Nanobody mutations at a helix-and-strand site of a Streptomyces monooxygenase family protein

The site posed a mixed chemical problem: helices rich in glutamate and arginine lay beside strands and loops bearing aromatic rings and prolines, so a binder had to accommodate both charge and exposed hydrocarbon. The target was an antibiotic biosynthesis monooxygenase family protein from Streptomyces, possibly a single domain of it, and the binder was a 122-residue nanobody. All structures and interface effects described here were computed, not measured.

Target sequence: MPMDSQPVNAPDSSVTFINIFEIAAEHVDAFVTQWEQRAALLSTKPGFLDSQLHRARSSQSRFQLVNVSHWESQEAWEAATADTEFQERTRAAREAPQTPITSSPGLYDVAAEFSA

Starting nanobody: EVQLQASGGGFVQPGGSLRLSCAASGSFLSLFLVGWFRQAPGKEREFVSAISIMGGGRSYYADSVKGRFTISRDNSKNTVYLQMNSLRAEDTATYYCAPVLLSSFYSVGDYWGQGTQVTVSS

Folding the sequences together gives this model.
């Protein structure tokens, strides 16, 4: 039986979450440590596929950190981030004195793909 | 930058109801999730509820408010609502609305704005 291609907007379509951080290079190490704790919790939630936090090779880069994570669906990503356990465990980070940081989060689909 | 402003608080007796509003300064479609948080005196700010801005508008609730609070949205007005029923003394807090993503990670600036006071007392 031939397999039909699915529409780009099919239900349960996987999504890519990307968050781009402007942060002073001197604060990167502390941020990575705190991010690892939150990512470990998120990795236990339904629909999590994987996540990587990329750090800039140069301290002169405007964007010192980029998170790329993959989820089975937008609904899975939303449920995980709104999860009561996640919200309770990240409460202290929400209330800590703020390190100057600007984040640019977004949800993306693959628009084009190439491989070696 | 889209700013969120909470309003609609007040004084109410136990078992009463209030409806809070969270109005955006412009289109809030880029926010994905908008949430309500609350802070009682002497306590840390805690998550209450969130709603998806895009798609079907799926709602999320902290266990302490499930069945009593209902979150909703009107995207044409860039506004999110929190209907609070069966209020209890422990619901007394300043209520804030904010993008959930930004409130879950380090960020620059004040995402909380001024909250709206809800006081539940006999």
């Amino acid at each position: 039986m031939p397999m039909d291609s699915q529409p780009v907007n099919a239900p349960d379509s996987s999504v890519t979450f990307i968050n781009i951080f402007e942060i002073a290079a001197e604060h990167v190490d502390a941020f990575v440590t705190q991010w690892e704790q939150r990512a470990a919790l998120l990795s236990t939630k339904p629909g999590f596929l994987d996540s990587q936090l990329h750090r800039a090779r140069s301290s002169q880069s405007r964007f010192q950190l980029v998170n790329v994570s993959h989820w089975e669906s937008q609904e899975a990503w939303e449920a995980a981030t709104a999860d009561t356990e996640f919200q309770e465990r990240t409460r202290a980070a929400r209330e800590a004195p703020q390190t100057p940081i600007t984040s640019s989060p977004g949800l993306y689909d693959v628009a084009a793909e190439f491989s070696a | 930058e889209v700013q969120l402003q909470a309003s609609g608080g007040g004084f109410v007796q136990p078992g009463g109801s209030l409806r809070l509003s969270c109005a955006a300064s412009g289109s809030f479609l880029s926010l994905f999730l908008v949430g309500w948080f609350r802070q009682a005196p002497g306590k840390e700010r805690e998550f209450v509820s969130a709603i998806s801005i895009m798609g079907g508008g799926r709602s999320y609730y902290a266990d302490s408010v499930k069945g009593r609070f209902t979150i909703s949205r009107d995207n044409s007005k860039n506004t999110v609502y929190l209907q609070m029923n069966s209020l209890r003394a422990e619901d007394t807090a300043t209520y804030y609305c904010a993008p959930v993503l930004l409130s879950s990670f380090y960020s620059v600036g004040d995402y909380w704005g001024q909250g709206t006071q809800v006081t539940v007392s006999s």

Numbering ran sequentially along each chain, without an antibody scheme. At the start, the binder's CDR1 loop lay against target W77, E78, G106 and L107, its framework formed salt bridges with target R91 and E95, and its CDR3 loop reached target F31, Q34 and I101. Each design was built on the best so far, the current lead, and compared with it. All mutations were in the binder.

L101I, in CDR3, strengthened the modelled interaction. Leucine had only grazed target T81 and P105, whereas isoleucine rested against both and reached W77. Branching closer to the backbone probably suited this largely nonpolar patch. Binder S103 also gained a backbone hydrogen bond to target S103. This design became the current lead.

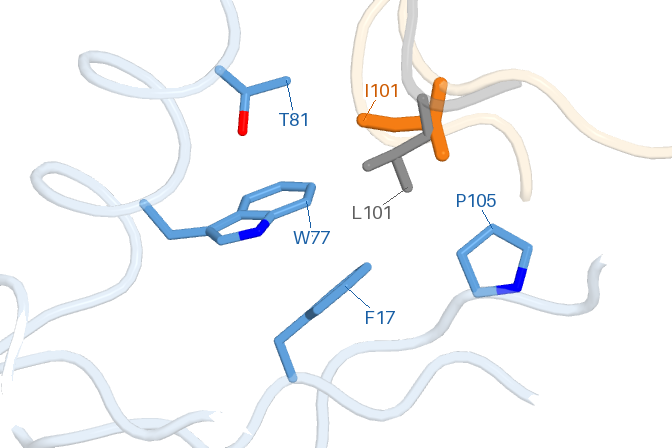
L101I beside target F17, W77, T81 and P105, with the old side chain in gray, the new one in orange and target residues in blue. These views use one predicted model apiece and draw its polar contacts as dashes; the text goes by what most predictions agree on, which may be fewer bonds.

A50F+I101L made predicted binding much weaker. In CDR2, phenylalanine extended alanine's light contact with target A82 to E85 and F86, but the binder shifted, and the restored leucine left the W77 patch. Binder L33 also lost its packing with target E78. The loss exceeded the earlier gain from isoleucine, suggesting that the bulky ring contributed.

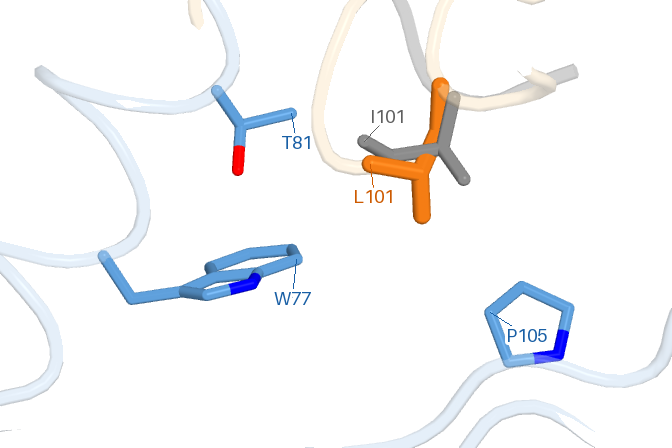
I101L with target W77, T81 and P105.

L33M, in CDR1, was predicted to be deleterious. Leucine had lain against target E78 and T81; methionine kept E78 but exchanged T81 for W77. A flexible, unbranched chain may have fitted this helix face less snugly.

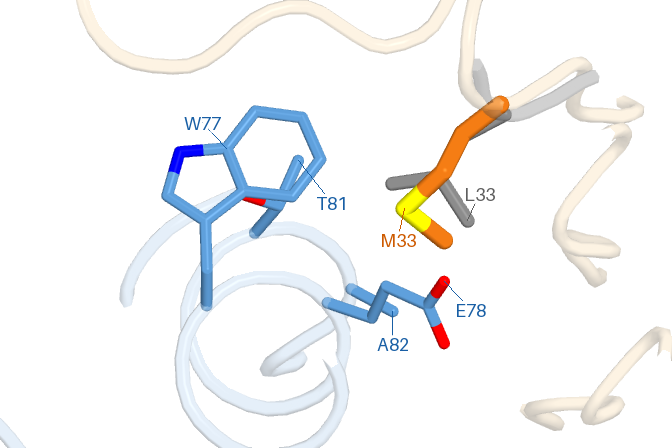
L33M with target W77, E78, T81 and A82.

With R58N+S104G, the modelled interface deteriorated. The CDR2 arginine had formed a salt bridge with target E75, which the short, neutral asparagine could not replace. In CDR3, glycine gave up serine's contact with target T102, and the shifted binder lost backbone hydrogen bonds to target R91 and S103. Neither mutation was isolated as the cause.

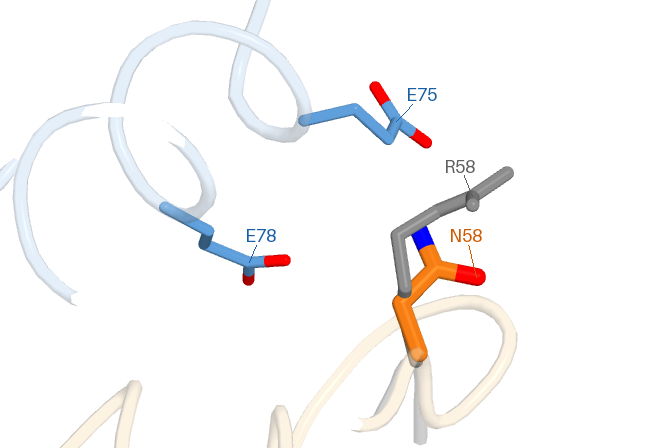
R58N with target E75 and E78.

R58L+Y111D weakened the modelled interaction greatly. Leucine still lay against target E75 but could form no salt bridge. Binder Y111 had rested on target R94, whereas aspartate found no stable partner despite its complementary charge. The binder moved, and the salt bridge from its E44 to target R91 broke.

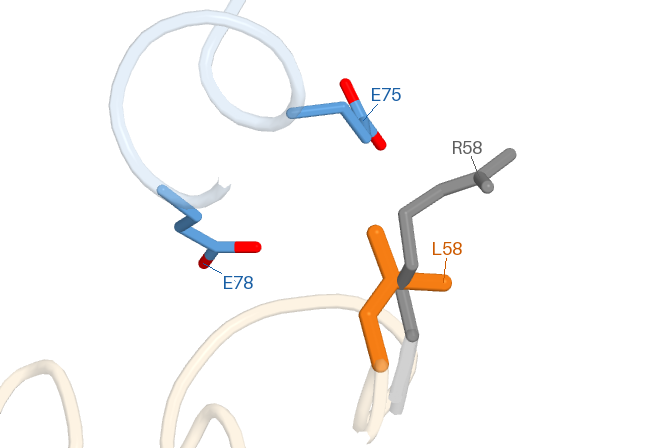
R58L with target E75 and E78.

V100I, in CDR3, was predicted to be strongly deleterious. Both residues only brushed target T81 and Q87, so local contacts did not explain the loss. Elsewhere, binder Y106 gained target R38, but L33 lost target T81 and backbone hydrogen bonds to target R91 and S103 disappeared. The extra carbon may have disturbed how the loop sat.

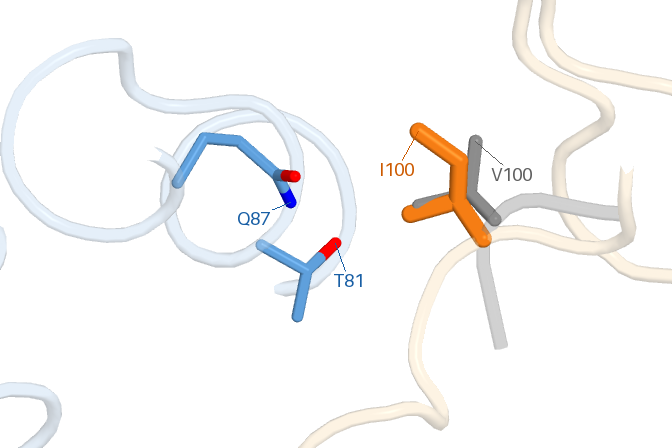
V100I with target T81 and Q87.

Predicted binding was much weaker with S103G+F105Y, both in CDR3. Tyrosine made far more contact than phenylalanine had, lying against target F21, F31, A93 and I101 and hydrogen-bonding to R38. However, the binder moved, and glycine traded serine's hydrogen bonds with target S103 for a backbone bond to N19. Those gains may not have repaid the disrupted strand pairing.

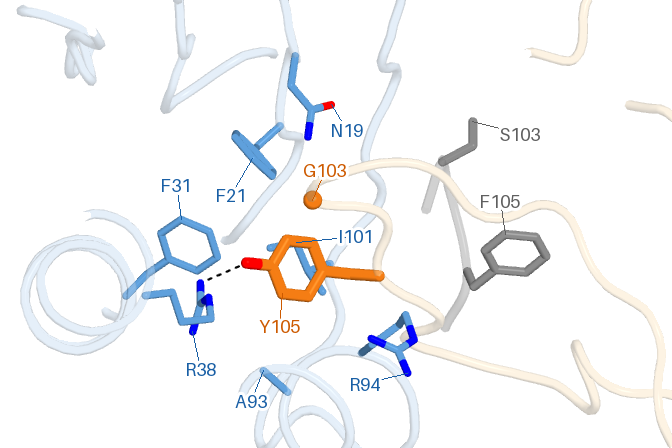
F105Y and S103G with target N19, F21, F31, R38, A93, R94 and I101, the old binder superposed on the new pose.

F32L, in CDR1, improved the modelled interface. Phenylalanine had covered target W77, G106 and L107; leucine kept the first two and met P105 in place of L107. The smaller hydrophobe probably settled more easily between tryptophan and strand. Binder F37 gained target R94, although the backbone bond between the two S103 residues was lost. The current lead now carried L101I+F32L.

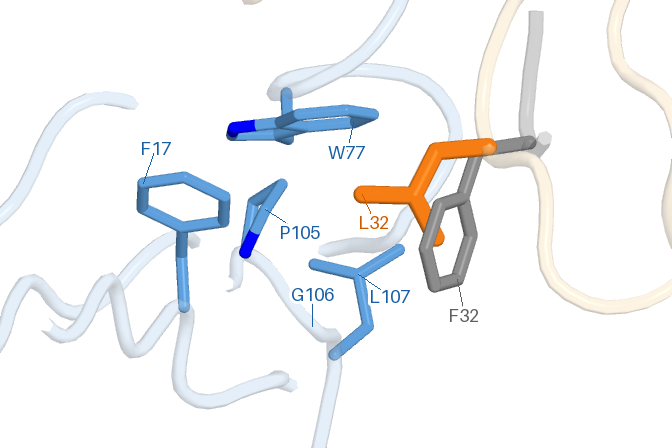
F32L with target F17, W77, P105, G106 and L107.

D110N, in CDR3, gave weaker predicted binding. Neither residue held a persistent target contact, but binder W112 lost its packing with target R94. The negative charge may have helped indirectly, by organizing the loop or complementing the target's arginines.

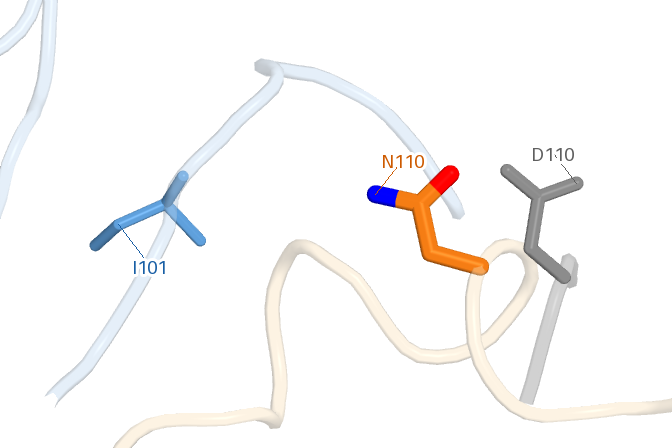
D110N with target I101.

L33I+S103A was predicted to be neutral, and the current lead was kept. Isoleucine only skimmed target W77, E78 and T81, where leucine had sat closely, while alanine, like serine, hardly met target R94. The E44 salt bridge was lost, but new contacts from binder S52 to target E78 and from F105 to target L42 may have compensated.

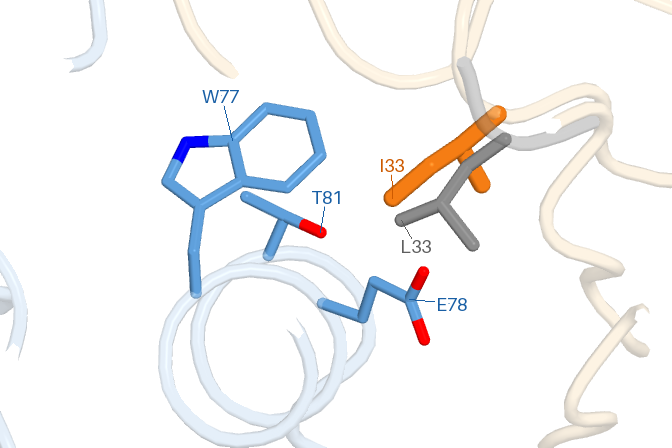
L33I with target W77, E78 and T81.

The modelled interaction became weaker with S104K. Serine had lain against target F86, whereas lysine met T102 in a shifted pose. Binder L102 gained target R94, but F37 and W112 lost it, and Y106 left target I101. A long, positive side chain was perhaps hard to accommodate in this loop.

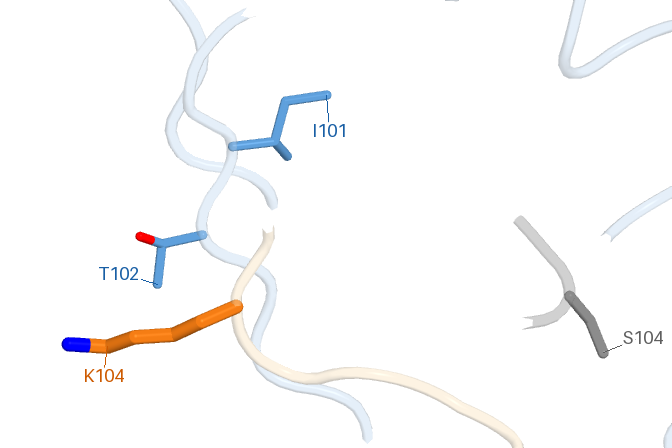
S104K with target I101 and T102, the old binder superposed on the new pose.

L32F+I53V+I101L+S104P caused the modelled interface to deteriorate sharply. Phenylalanine returned to target L107, and position 53 in CDR2 stayed out of contact. As the binder shifted, L101 abandoned target P105 for Q87, T90 and R91, while proline added R38 and A39 to serine's F86 contact. Reversing both earlier gains probably contributed, although proline's share was unresolved.

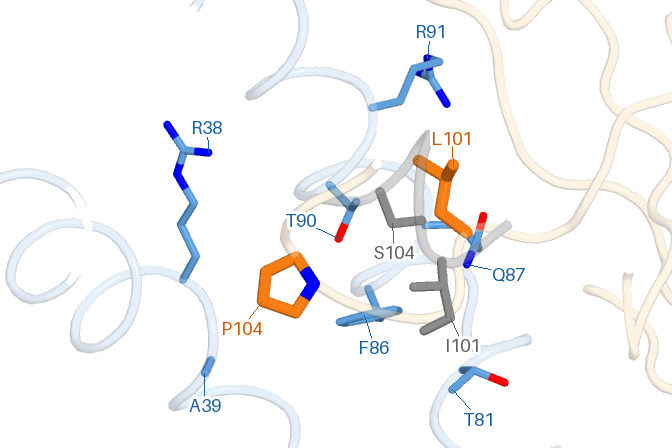
I101L and S104P with target R38, A39, T81, F86, Q87, T90 and R91.

S103K left predicted binding essentially unchanged and was not retained. Serine had only brushed target R94, and lysine was similarly loose against target I101, S103 and P105. In the altered pose, binder V108 gained target E95 while F37 and Y106 each lost a contact, plausibly an even exchange.

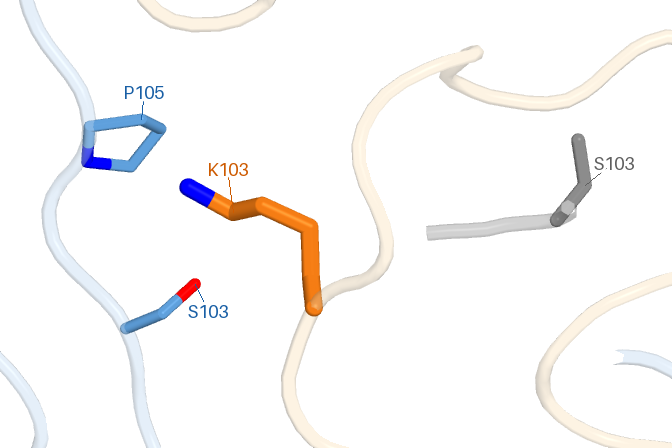
S103K with target S103 and P105, the old binder superposed on the new pose.

S52P+S103V+F105Q+S107T was predicted to be deleterious. In CDR2, proline touched target E78 but lacked the hydroxyl that had hydrogen-bonded to it, and T107 lost serine's bond to the backbone of target R94. Valine gained target P105, while glutamine, like phenylalanine, made only marginal contact. The binder shifted, and the lost hydrogen bonds offered a plausible but unisolated cause.

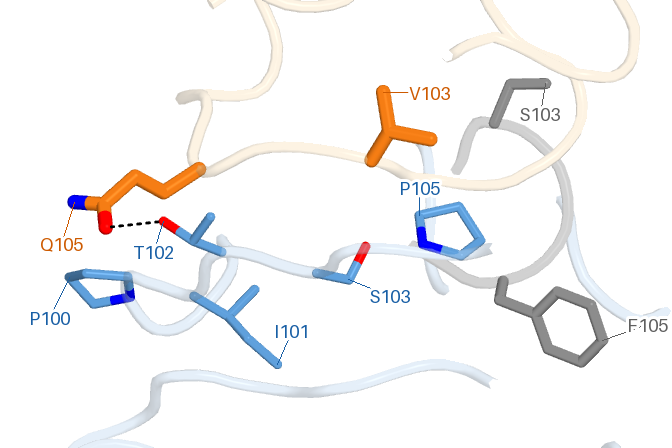
F105Q and S103V with target P100, I101, T102, S103 and P105, the old binder superposed on the new pose.

S103F weakened the modelled interaction. The ring reached target W35 and R38, whereas serine had scarcely met R94, and binder L102 gained target F86. These added contacts did not explain the decline; housing so large a side chain may have strained the loop.

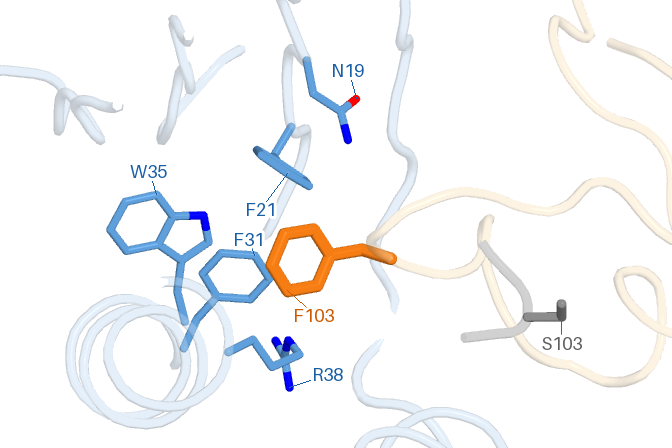
S103F with target N19, F21, F31, W35 and R38.

M54L+V100A+L102P+V108A gave stronger predicted binding. Alanine at 100 replaced valine's faint contacts with a backbone hydrogen bond to target Q87, and proline lay against target F86 and T90, where leucine had had no lasting partner. Position 54 in CDR2 still only grazed target Q74, and 108 remained out of contact. A trimmer, stiffer CDR3 may have approached the helix more closely. All four mutations entered the current lead, with none individually credited.

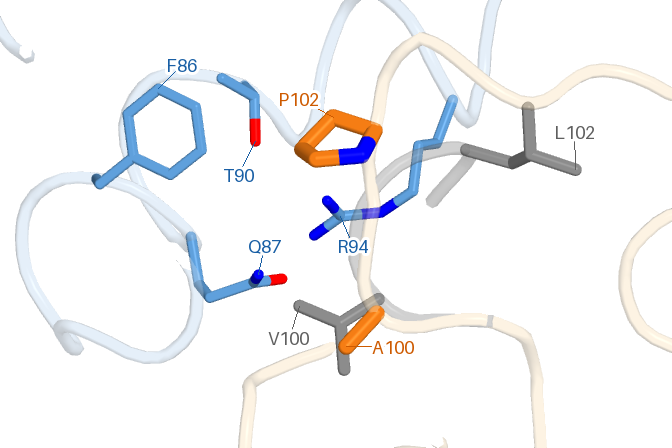
L102P and V100A with target F86, Q87, T90 and R94.

Y111Q had no clear effect on the modelled interface, and tyrosine was kept. Glutamine lost the ring's contact with target R94 and made no other, suggesting that this contact contributed little in the current lead.

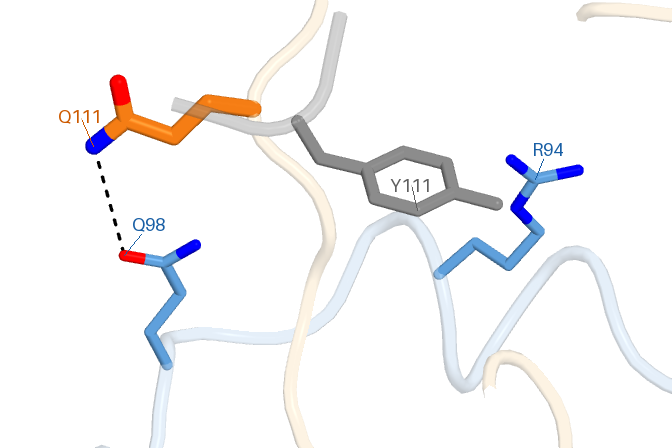
Y111Q with target R94 and Q98.

R58G+S104G was predicted to be beneficial and was adopted. Arginine's packing with target E75 and its salt bridge, by then with E78, gave way to a backbone hydrogen bond to E78. G104 paired backbone to backbone with target S103, which serine had only brushed. In the shifted pose, binder L54 settled against target Q74 and L107, while P102 left F86 and T90. Removing side chains probably let the main chains approach. S104G had fared worse alongside R58N in an earlier lead, so any benefit appeared to depend on context.

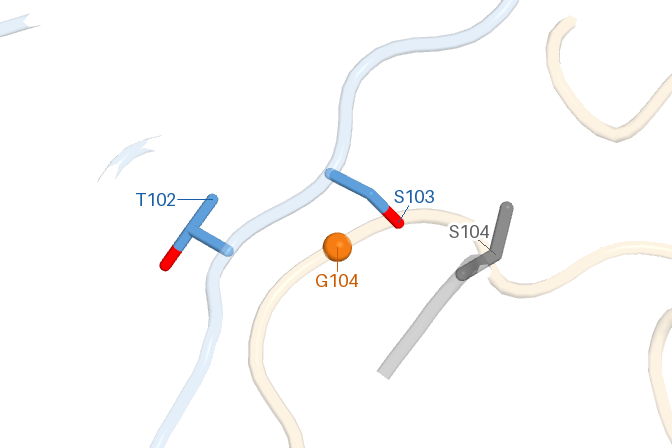
S104G with target T102 and S103.

That design was the best overall, carrying F32L+M54L+R58G+V100A+L101I+L102P+S104G+V108A. Its interface was modelled with confidence, and predicted binding was much stronger than at the start.

Final nanobody: EVQLQASGGGFVQPGGSLRLSCAASGSFLSLLLVGWFRQAPGKEREFVSAISILGGGGSYYADSVKGRFTISRDNSKNTVYLQMNSLRAEDTATYYCAPAIPSGFYSAGDYWGQGTQVTVSS

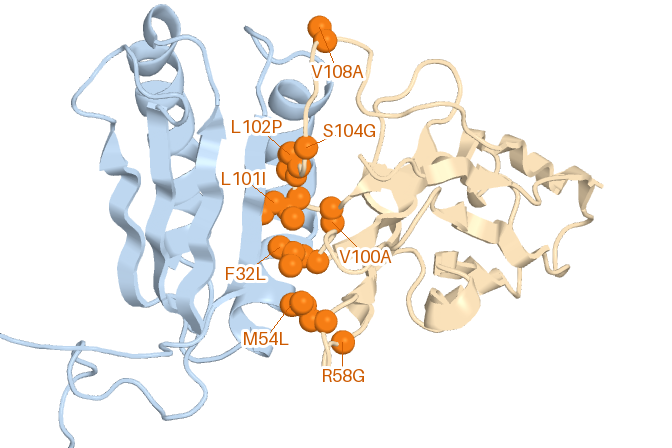
The final complex, with the target in pale blue, the binder in pale orange and side chains that differ from the start as orange spheres.

The predictions favored medium, branched hydrophobes on the target surface formed by F17, W77, T81 and P105: leucine at binder positions 32 and 33, and isoleucine at 101. They retained hydroxyl-bearing S52 and Y60 for target E78, aromatic F47 against target A82, T84 and Q87, and charged E44 and R45 opposite target R91 and E95. In combination, they favored alanine at 100, proline at 102 and glycine at 58 and 104, whose backbones hydrogen-bonded to target Q87, S103 and E78. Binder position 103 tolerated lysine, and 111 glutamine. The predictions disfavored methionine at 33, isoleucine at 100, phenylalanine at 103, lysine at 104 and asparagine in place of D110. Added bulk in CDR3 was generally best avoided, even when it brought new contacts.